# Fitting a small helical binder to GrpE: swaps at a greasy groove with a charged rim

The target is GrpE from Bacillaceae, the nucleotide exchange factor that helps the chaperone DnaK release its spent nucleotide. The site poses a mixed problem. Helices present Val92, Trp102, Leu105, Ile106 and Trp109, which want greasy partners, while Asp88, Lys108 and Arg112 sit close by and want opposite charges. A binder has to satisfy both without misplacing either.

Target sequence: MNWKFWEKEKEHPLNADMNQLKQQSEQMQEQIANIENQVQKLTRLQYKTGKNTEEQLNTLSETMERTKQASGESDKEIIPQLIRQIDDMDMVSAQLKNDPNWQALIQKWSERLLHTLADLGVKESIHHGDMFDPKRTEAIEAVLPPEPQARPYQIVHIHQRGFYDKDGTIIRKAQVTTVKEDAENG

Starting binder: SKRDEYKRRLERLWRRFEKYAKNNPNGISARIMRLLLRLAEIYLQFAPDTDDTYDDIEDLLSDFEEFL

Modelled complex:
């Protein structure tokens, strides 16, 4: 099946082969610019992770081009797209205190995306409340215990989820906030 | 086909979303809606052709339509 929402896309043959190549270049530049604009807006939401914005832009651009060509390689391409989608949804969900229906909806779909990834053999490597694992996570922030029973190195917030495949290969480390070591832990 | 039905529905939702986003392109709601539509595209283009996929797409588009 050759359904690509991007087929009705911004692409229309301007003309002969030269105009088609010229239009593809202009459309890619325009798509990159549009993605950069979206990324700038999402950067305010995701800036703490530092690397996501540019990777999301690059991944979206690559996926759009491969979607036009792909049928046999879609599994490899969907995984990074779903992961970035989860990241975007998690970031936005954290800021929806005034719209609990949107927040619940986004969290519902983040969970469904995790299920889809699991069907593809990709699993979330760390969850809230787990102990920090430097092989699978990157602590980008450490805070004082939010409650007395929080243990040192316990994960209290996930900024970006980590994933690994069925072979145990790290697709991406989680980026988390952990509890600082505290002399009065306990 | 079921996939074709969802493609047409998604196309209609993209057009309605573009009208909404034209008036409020930087709002948090517009960003959420774009993310949900992008997810539906990802599923329709890449996900396995299974009942579970179409159930997720149906729920996703229905959830989106509730807020549009």
């Amino acid at each position: 099946m050759n359904w690509k929402f991007w087929e009705k896309e911004k692409e229309h043959p301007l003309n002969a082969d030269m105009n088609q190549l010229k239009q593809q270049s202009e459309q890619m530049q325009e798509q990159i610019a549009n993605i950069e604009n979206q990324v700038q807006k999402l950067t305010r939401l995701q800036y703490k992770t530092g690397k996501n914005t540019e990777e999301q832009l690059n991944t979206l651009s690559e996926t759009m081009e491969r979607t036009k060509q792909a049928s046999g390689e879609s599994d490899k391409e969907i995984i990074p797209q779903l992961i970035r989608q989860i990241d975007d949804m998690d970031m936005v969900s954290a800021q929806l205190k005034n719209d609990p229906n949107w927040q619940a909806l986004i969290q519902k779909w983040s969970e469904r995306l995790l299920h889809t990834l699991a069907d593809l053999g990709v699993k979330e490597s760390i969850h809230h409340g787990d102990m920090f694992d430097p092989k699978r996570t990157e602590a980008i922030e450490a805070v004082l215990p939010p409650e007395p029973q929080a243990r040192p190195y316990q994960i209290v917030h996930i900024h970006q989820r980590g994933f690994y495949d069925k072979d145990g290969t790290i697709i991406r480390k989680a980026q988390v906030t952990t509890v600082k070591e505290d002399a009065e832990n306990g | 086909s079921k996939r074709d039905e969802y493609k047409r529905r998604l196309e209609r939702l993209w057009r309605r979303f573009e009208k909404y986003a034209k008036n409020n392109p930087n709002g948090i709601s517009a960003r959420i809606m774009r993310l949900l539509l992008r997810l539906a595209e990802i599923y329709l283009q890449f996900a396995p052709d299974t009942d579970d996929t179409y159930d997720d797409i149906e729920d996703l588009l229905s959830d989106f339509e509730e807020f549009l």

All structures here are computed, and every gain, loss or draw is a computational estimate, not a measurement.

In the starting model, the binder's helix 2 supplies most of the greasy contact, with Ile32 at its centre. Helix 3 adds Asp56, Asp59 and Asp63, which face the target's Lys108 and Arg112. Each step below tested swaps on the working design, meaning the best one so far.

## I32T + R38P

We began in helix 2 with I32T + R38P. The prediction made this binder far worse at holding the target, so the working design stayed put. Ile32 had been touching target Val92, Leu96, Trp102 and Ile106, and Arg38 had paired with Asp88 and hydrogen-bonded to Gln85. The variant had no reliable modelled placement. Proline tends to break helices and cannot carry arginine's charge, so it may have contributed, as may the more polar threonine.

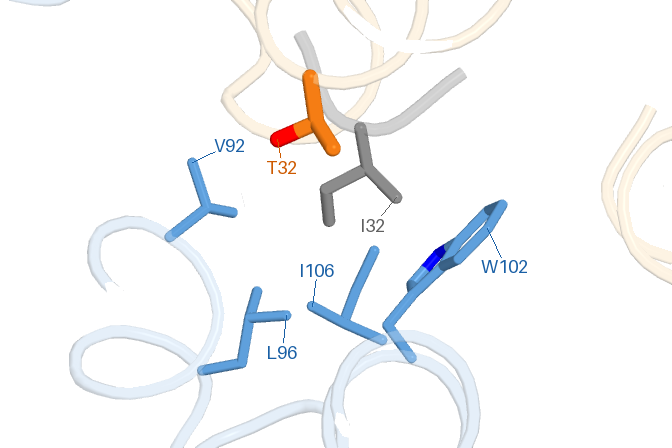
I32T laid onto the earlier design's pose, near target Val92, Leu96, Trp102 and Ile106; old side chain gray, new one orange, target residues blue. These views use one predicted model apiece and draw its polar contacts as dashes; the text counts only contacts that most of the models share.

## I28V + F46Y

Next came I28V + F46Y, both in helix 2. Predicted effect on affinity: essentially none, and neither swap was kept. Val28 still touched Leu96 and added Trp102. Tyr46 stayed against Ile78, reached Glu77 and Gln81, and its backbone hydrogen-bonded to Ser74. Meanwhile Ile32 lost Val92 and Ile42 lost Leu82, so gains and losses may have cancelled.

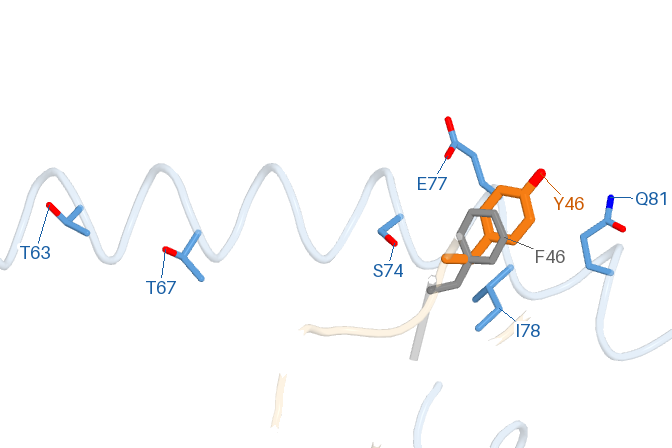
F46Y beside target Ser74, Glu77, Ile78 and Gln81.

## R34L + Y43Q

We then looked at R34L + Y43Q, again in helix 2. Predicted call: about as strong as before, so the working design was unchanged. Tyr43 had rested on target Trp109 and hydrogen-bonded to Thr116; Gln43 held neither contact. Leu34 made only a marginal touch at Gln56. As the pose shifted, Asp59 gained a salt bridge with Lys108, which may have offset the lost aromatic contact.

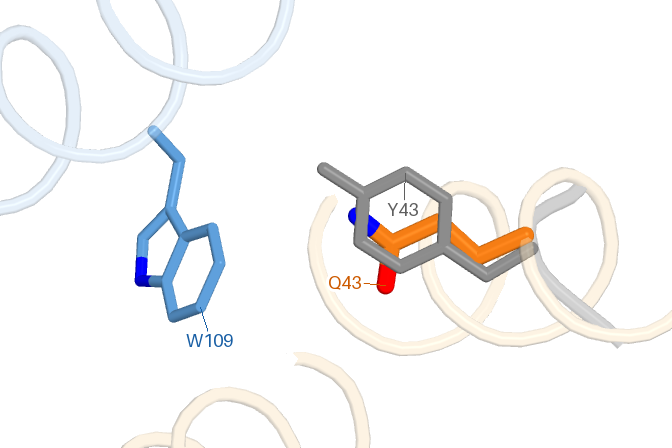
Y43Q near target Trp109, with the old binder laid onto the new pose.

## I42L + F46Y

F46Y returned in helix 2, this time with I42L. Under this pair, interaction with the target was predicted to be strongly disfavoured, and both swaps were dropped. Ile42 had touched Leu82 and Phe46 had touched Ile78, but the variant gave no pose worth trusting. Leucine and isoleucine are equally greasy and differ only in shape, so the contacts leave the size of this drop unexplained.

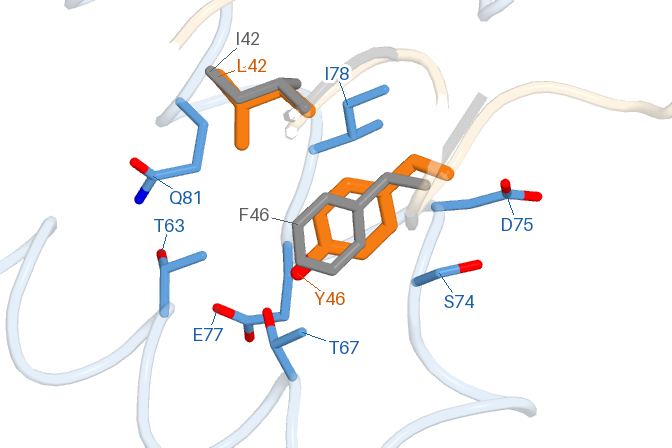
I42L and F46Y laid onto the earlier design's pose, near target Ser74, Ile78 and Gln81.

## F46H + L60M

The next step paired F46H in helix 2 with L60M in helix 3. This form was predicted to grip the target far less tightly, and was set aside. Phe46 had covered Ile78 and Leu60 had leaned on Trp109; no dependable arrangement replaced them. Histidine is more polar than phenylalanine, a plausible handicap beside Ile78, though the pair can't be separated.

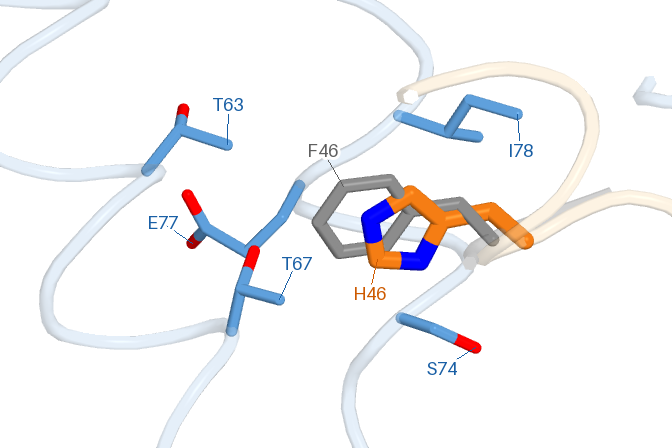
F46H laid onto the earlier design's pose, near target Ser74, Glu77 and Ile78.

## A40L + D63W

A40L in helix 2 was joined by D63W in helix 3. Following these swaps, the binder was predicted to bind much more weakly, so neither went forward. Ala40 had no steady contact to lose. Asp63 had a salt bridge with Lys108, a hydrogen bond to Trp109 and contact with Leu105. Tryptophan has no negative charge to offer Lys108, which may be part of the problem; the model could not place the variant with confidence.

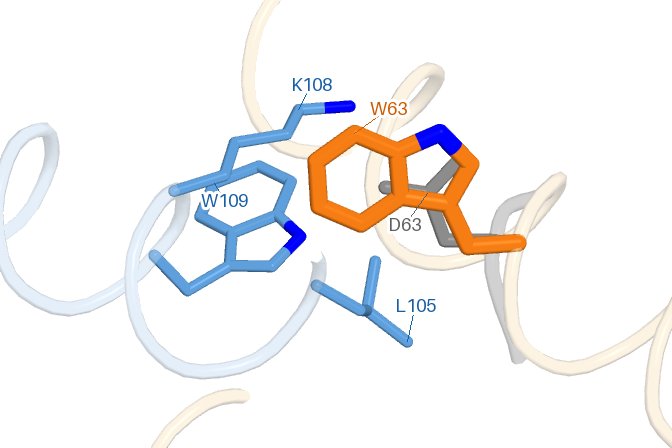
D63W laid onto the earlier design's pose, near target Leu105, Lys108 and Trp109.

## E18R + N26G

Attention moved off the interface to E18R in helix 1 and N26G in the loop before helix 2. Predicted effect on affinity: beneficial. Both swaps joined the working design. Neither position touched the target before or after. The pose did shift, bringing Ser29 against Trp102 and Phe46 against Gln81, but those contacts don't tell us which swap helped, or how.

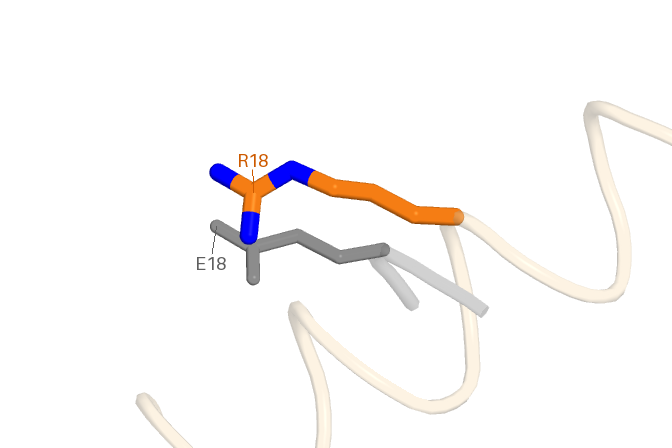
E18R, with no target residue close enough to be drawn.

## K22R + F46Y

On that new background we tried K22R in helix 1 with F46Y in helix 2. According to the prediction, the pair made the binder better at holding the target, and both were carried forward. Arg22, like Lys22, touched nothing on the target. Tyr46 kept Glu77 and Ile78, lost its packing on Gln81, and gained a backbone hydrogen bond to Ser74. Tyrosine keeps the aromatic ring while adding polarity, which may suit this mixed patch, but the benefit belongs to the pair.

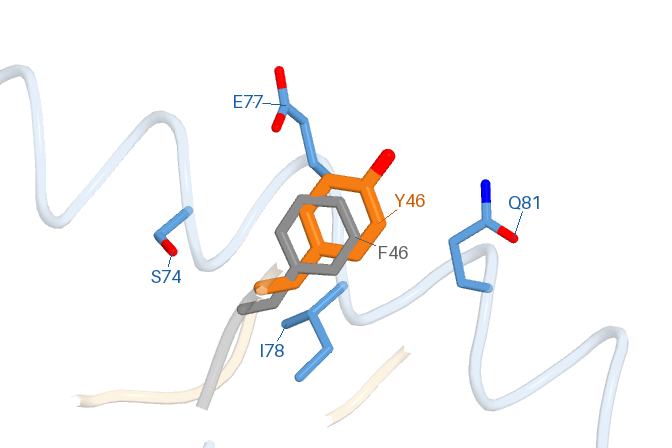
F46Y beside target Ser74, Glu77, Ile78 and Gln81.

## L35M + F67Y

L35M in helix 2 went in with F67Y in helix 3. Interaction with the target was predicted to be disfavoured, and the working design stood. Tyr67 kept Phe67's contacts with Trp102 and Leu105. Met35 still touched Asp88, Met89 and Val92, but its backbone hydrogen bond to Gln85 was gone. Arg38 also lost its hydrogen bond to Gln85 and its salt bridge with Asp88, and that lost polar pairing may explain the decline.

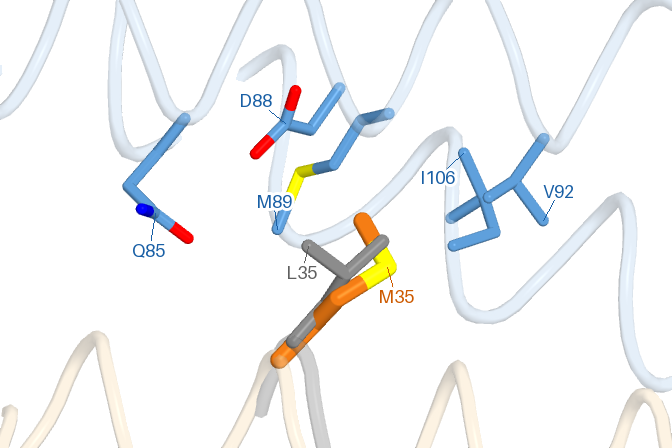
L35M near target Gln85, Asp88, Met89 and Val92.

## I32S + D59R

Then came I32S in helix 2 and D59R in helix 3. This form was predicted to grip the target less tightly, and was not kept. Ser32 held Val92 and hydrogen-bonded to Gln95, but gave up Leu96, Trp102 and Ile106. Arg59 still touched Trp109, but both of Asp59's salt bridges, to Lys108 and Arg112, disappeared. Placing positive charge near two positive residues probably hurt, although I32S may have added to the loss.

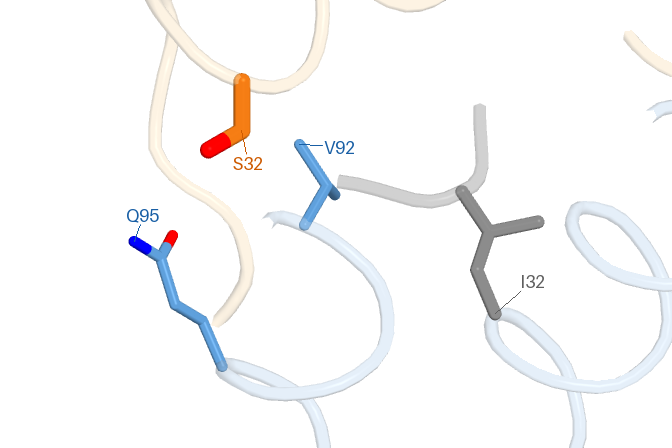
I32S near target Val92 and Gln95, with the old binder laid onto the new pose.

## Y43M + D63I

We looked at Y43M in helix 2 with D63I in helix 3. Predicted call: a large reduction in binding, so both were discarded. Tyr43 had been touching and hydrogen-bonding to Thr116, while Asp63 held Lys108, Trp109 and Leu105. No credible pose emerged. Isoleucine, being uncharged, cannot replace aspartate's salt bridge with Lys108, one likely reason among others.

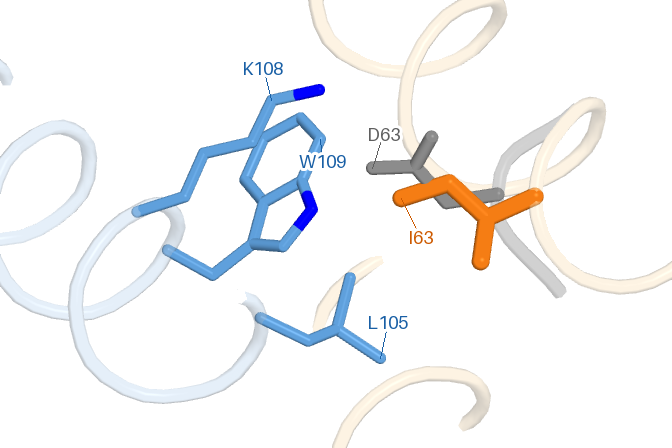
D63I laid onto the earlier design's pose, near target Leu105, Lys108 and Trp109.

## I32L + M33I

The neighbours in helix 2 changed together: I32L + M33I. The binder was predicted to hold on much more weakly, and the working design remained. Leu32 kept Val92, Trp102 and Ile106 but lost Leu96; Ile33 rested more firmly on Trp102. Elsewhere, Asp59 lost its salt bridge with Lys108. Those modest changes don't fully account for so large a drop.

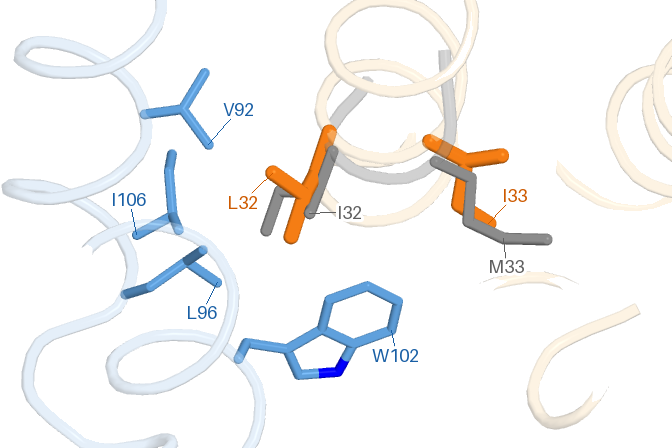
I32L and M33I near target Val92, Leu96, Trp102 and Ile106, with the old binder laid onto the new pose.

## I32Y + Y43I

Helix 2 was tested again with I32Y + Y43I. Predicted effect on affinity: strongly detrimental, and neither swap survived. Ile32 had fitted among Val92, Leu96, Trp102 and Ile106, while Tyr43 had held Thr116. The modelling left the variant's position unresolved. Tyrosine is much bulkier than isoleucine and may have been too large for that space.

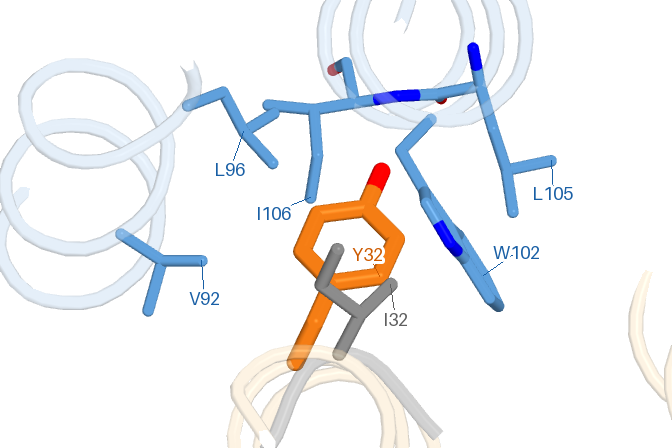
I32Y laid onto the earlier design's pose, near target Val92, Leu96, Trp102 and Ile106.

## L39V + D59E

L39V in helix 2 was combined with D59E in helix 3. According to the prediction, the pair made the binder worse at holding the target, so it was left out. Val39 kept Gln85 and Leu113 but lost Trp109. Glu59 retained both salt bridges and its contact with Trp109. Valine's smaller side chain is a possible cause, but D59E was not tested alone.

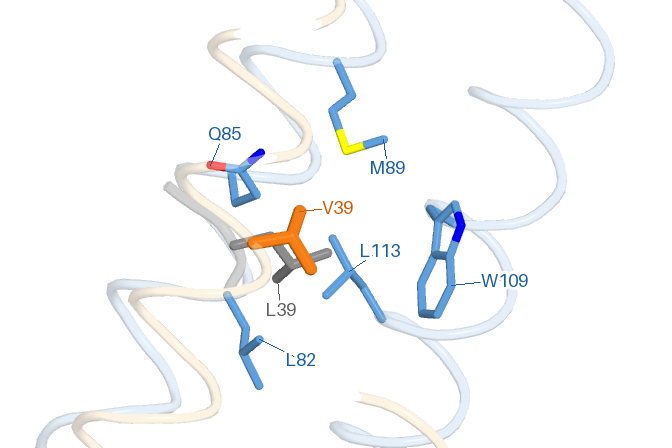
L39V near target Gln85, Trp109 and Leu113.

## G27T + A47L

This step changed two loop positions: G27T, just before helix 2, and A47L, just after it. Following them, the binder was predicted to bind more strongly, and both entered the working design. Thr27 touched nothing on the target. Ala47 had only grazed Ile78; Leu47 rested on both Ile78 and Thr116. A larger greasy side chain probably covers that spot better, even though Ile28, Ile32 and Leu39 each lost a contact.

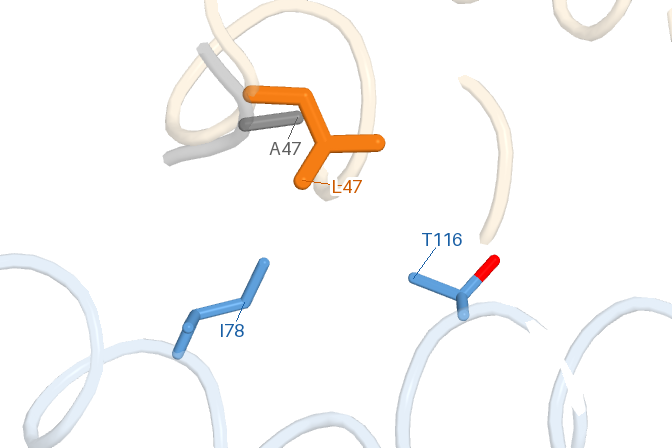
A47L beside target Ile78 and Thr116.

## The design we ended with

The last working design is the overall best, predicted to be far better than the start. It carries E18R, K22R, N26G, G27T, F46Y and A47L.

Final binder: SKRDEYKRRLERLWRRFRKYARNNPGTISARIMRLLLRLAEIYLQYLPDTDDTYDDIEDLLSDFEEFL

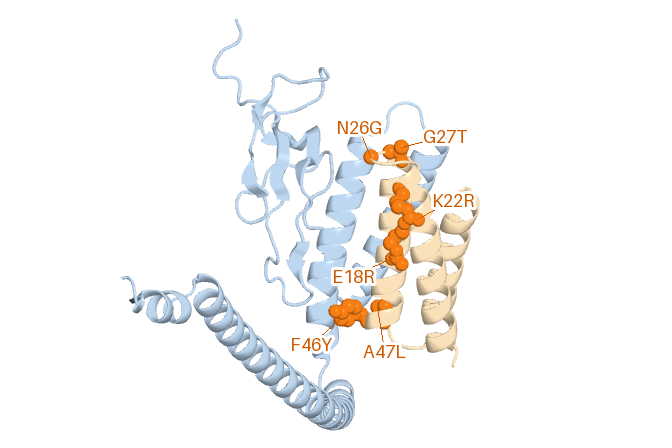
The whole final complex, target pale blue and binder pale orange, with side chains that differ from the start as orange spheres.

## What this target wants from a binder

The predictions favor a greasy helix 2 with isoleucine at 32, facing Val92, Trp102 and Ile106. Threonine, serine, leucine and tyrosine there all came with losses, though always beside a second swap. They also favor acids on helix 3: Asp59 and Asp63 answer Lys108, and Asp59 and Asp56 answer Arg112. Avoid reversing the charge at 59 or removing it at 63, with the caution that those swaps were paired too.

At 46, keep an aromatic ring near Ile78; tyrosine's fortunes varied with its partners. At 47, leucine looks useful. Keep Arg38 available for Asp88 and Gln85. Position 43 is less settled: glutamine passed without cost in one pair, while methionine and isoleucine appeared in pairs that failed badly. Finally, leave room for changes away from the interface, since some accompanied predicted gains that the contacts cannot explain.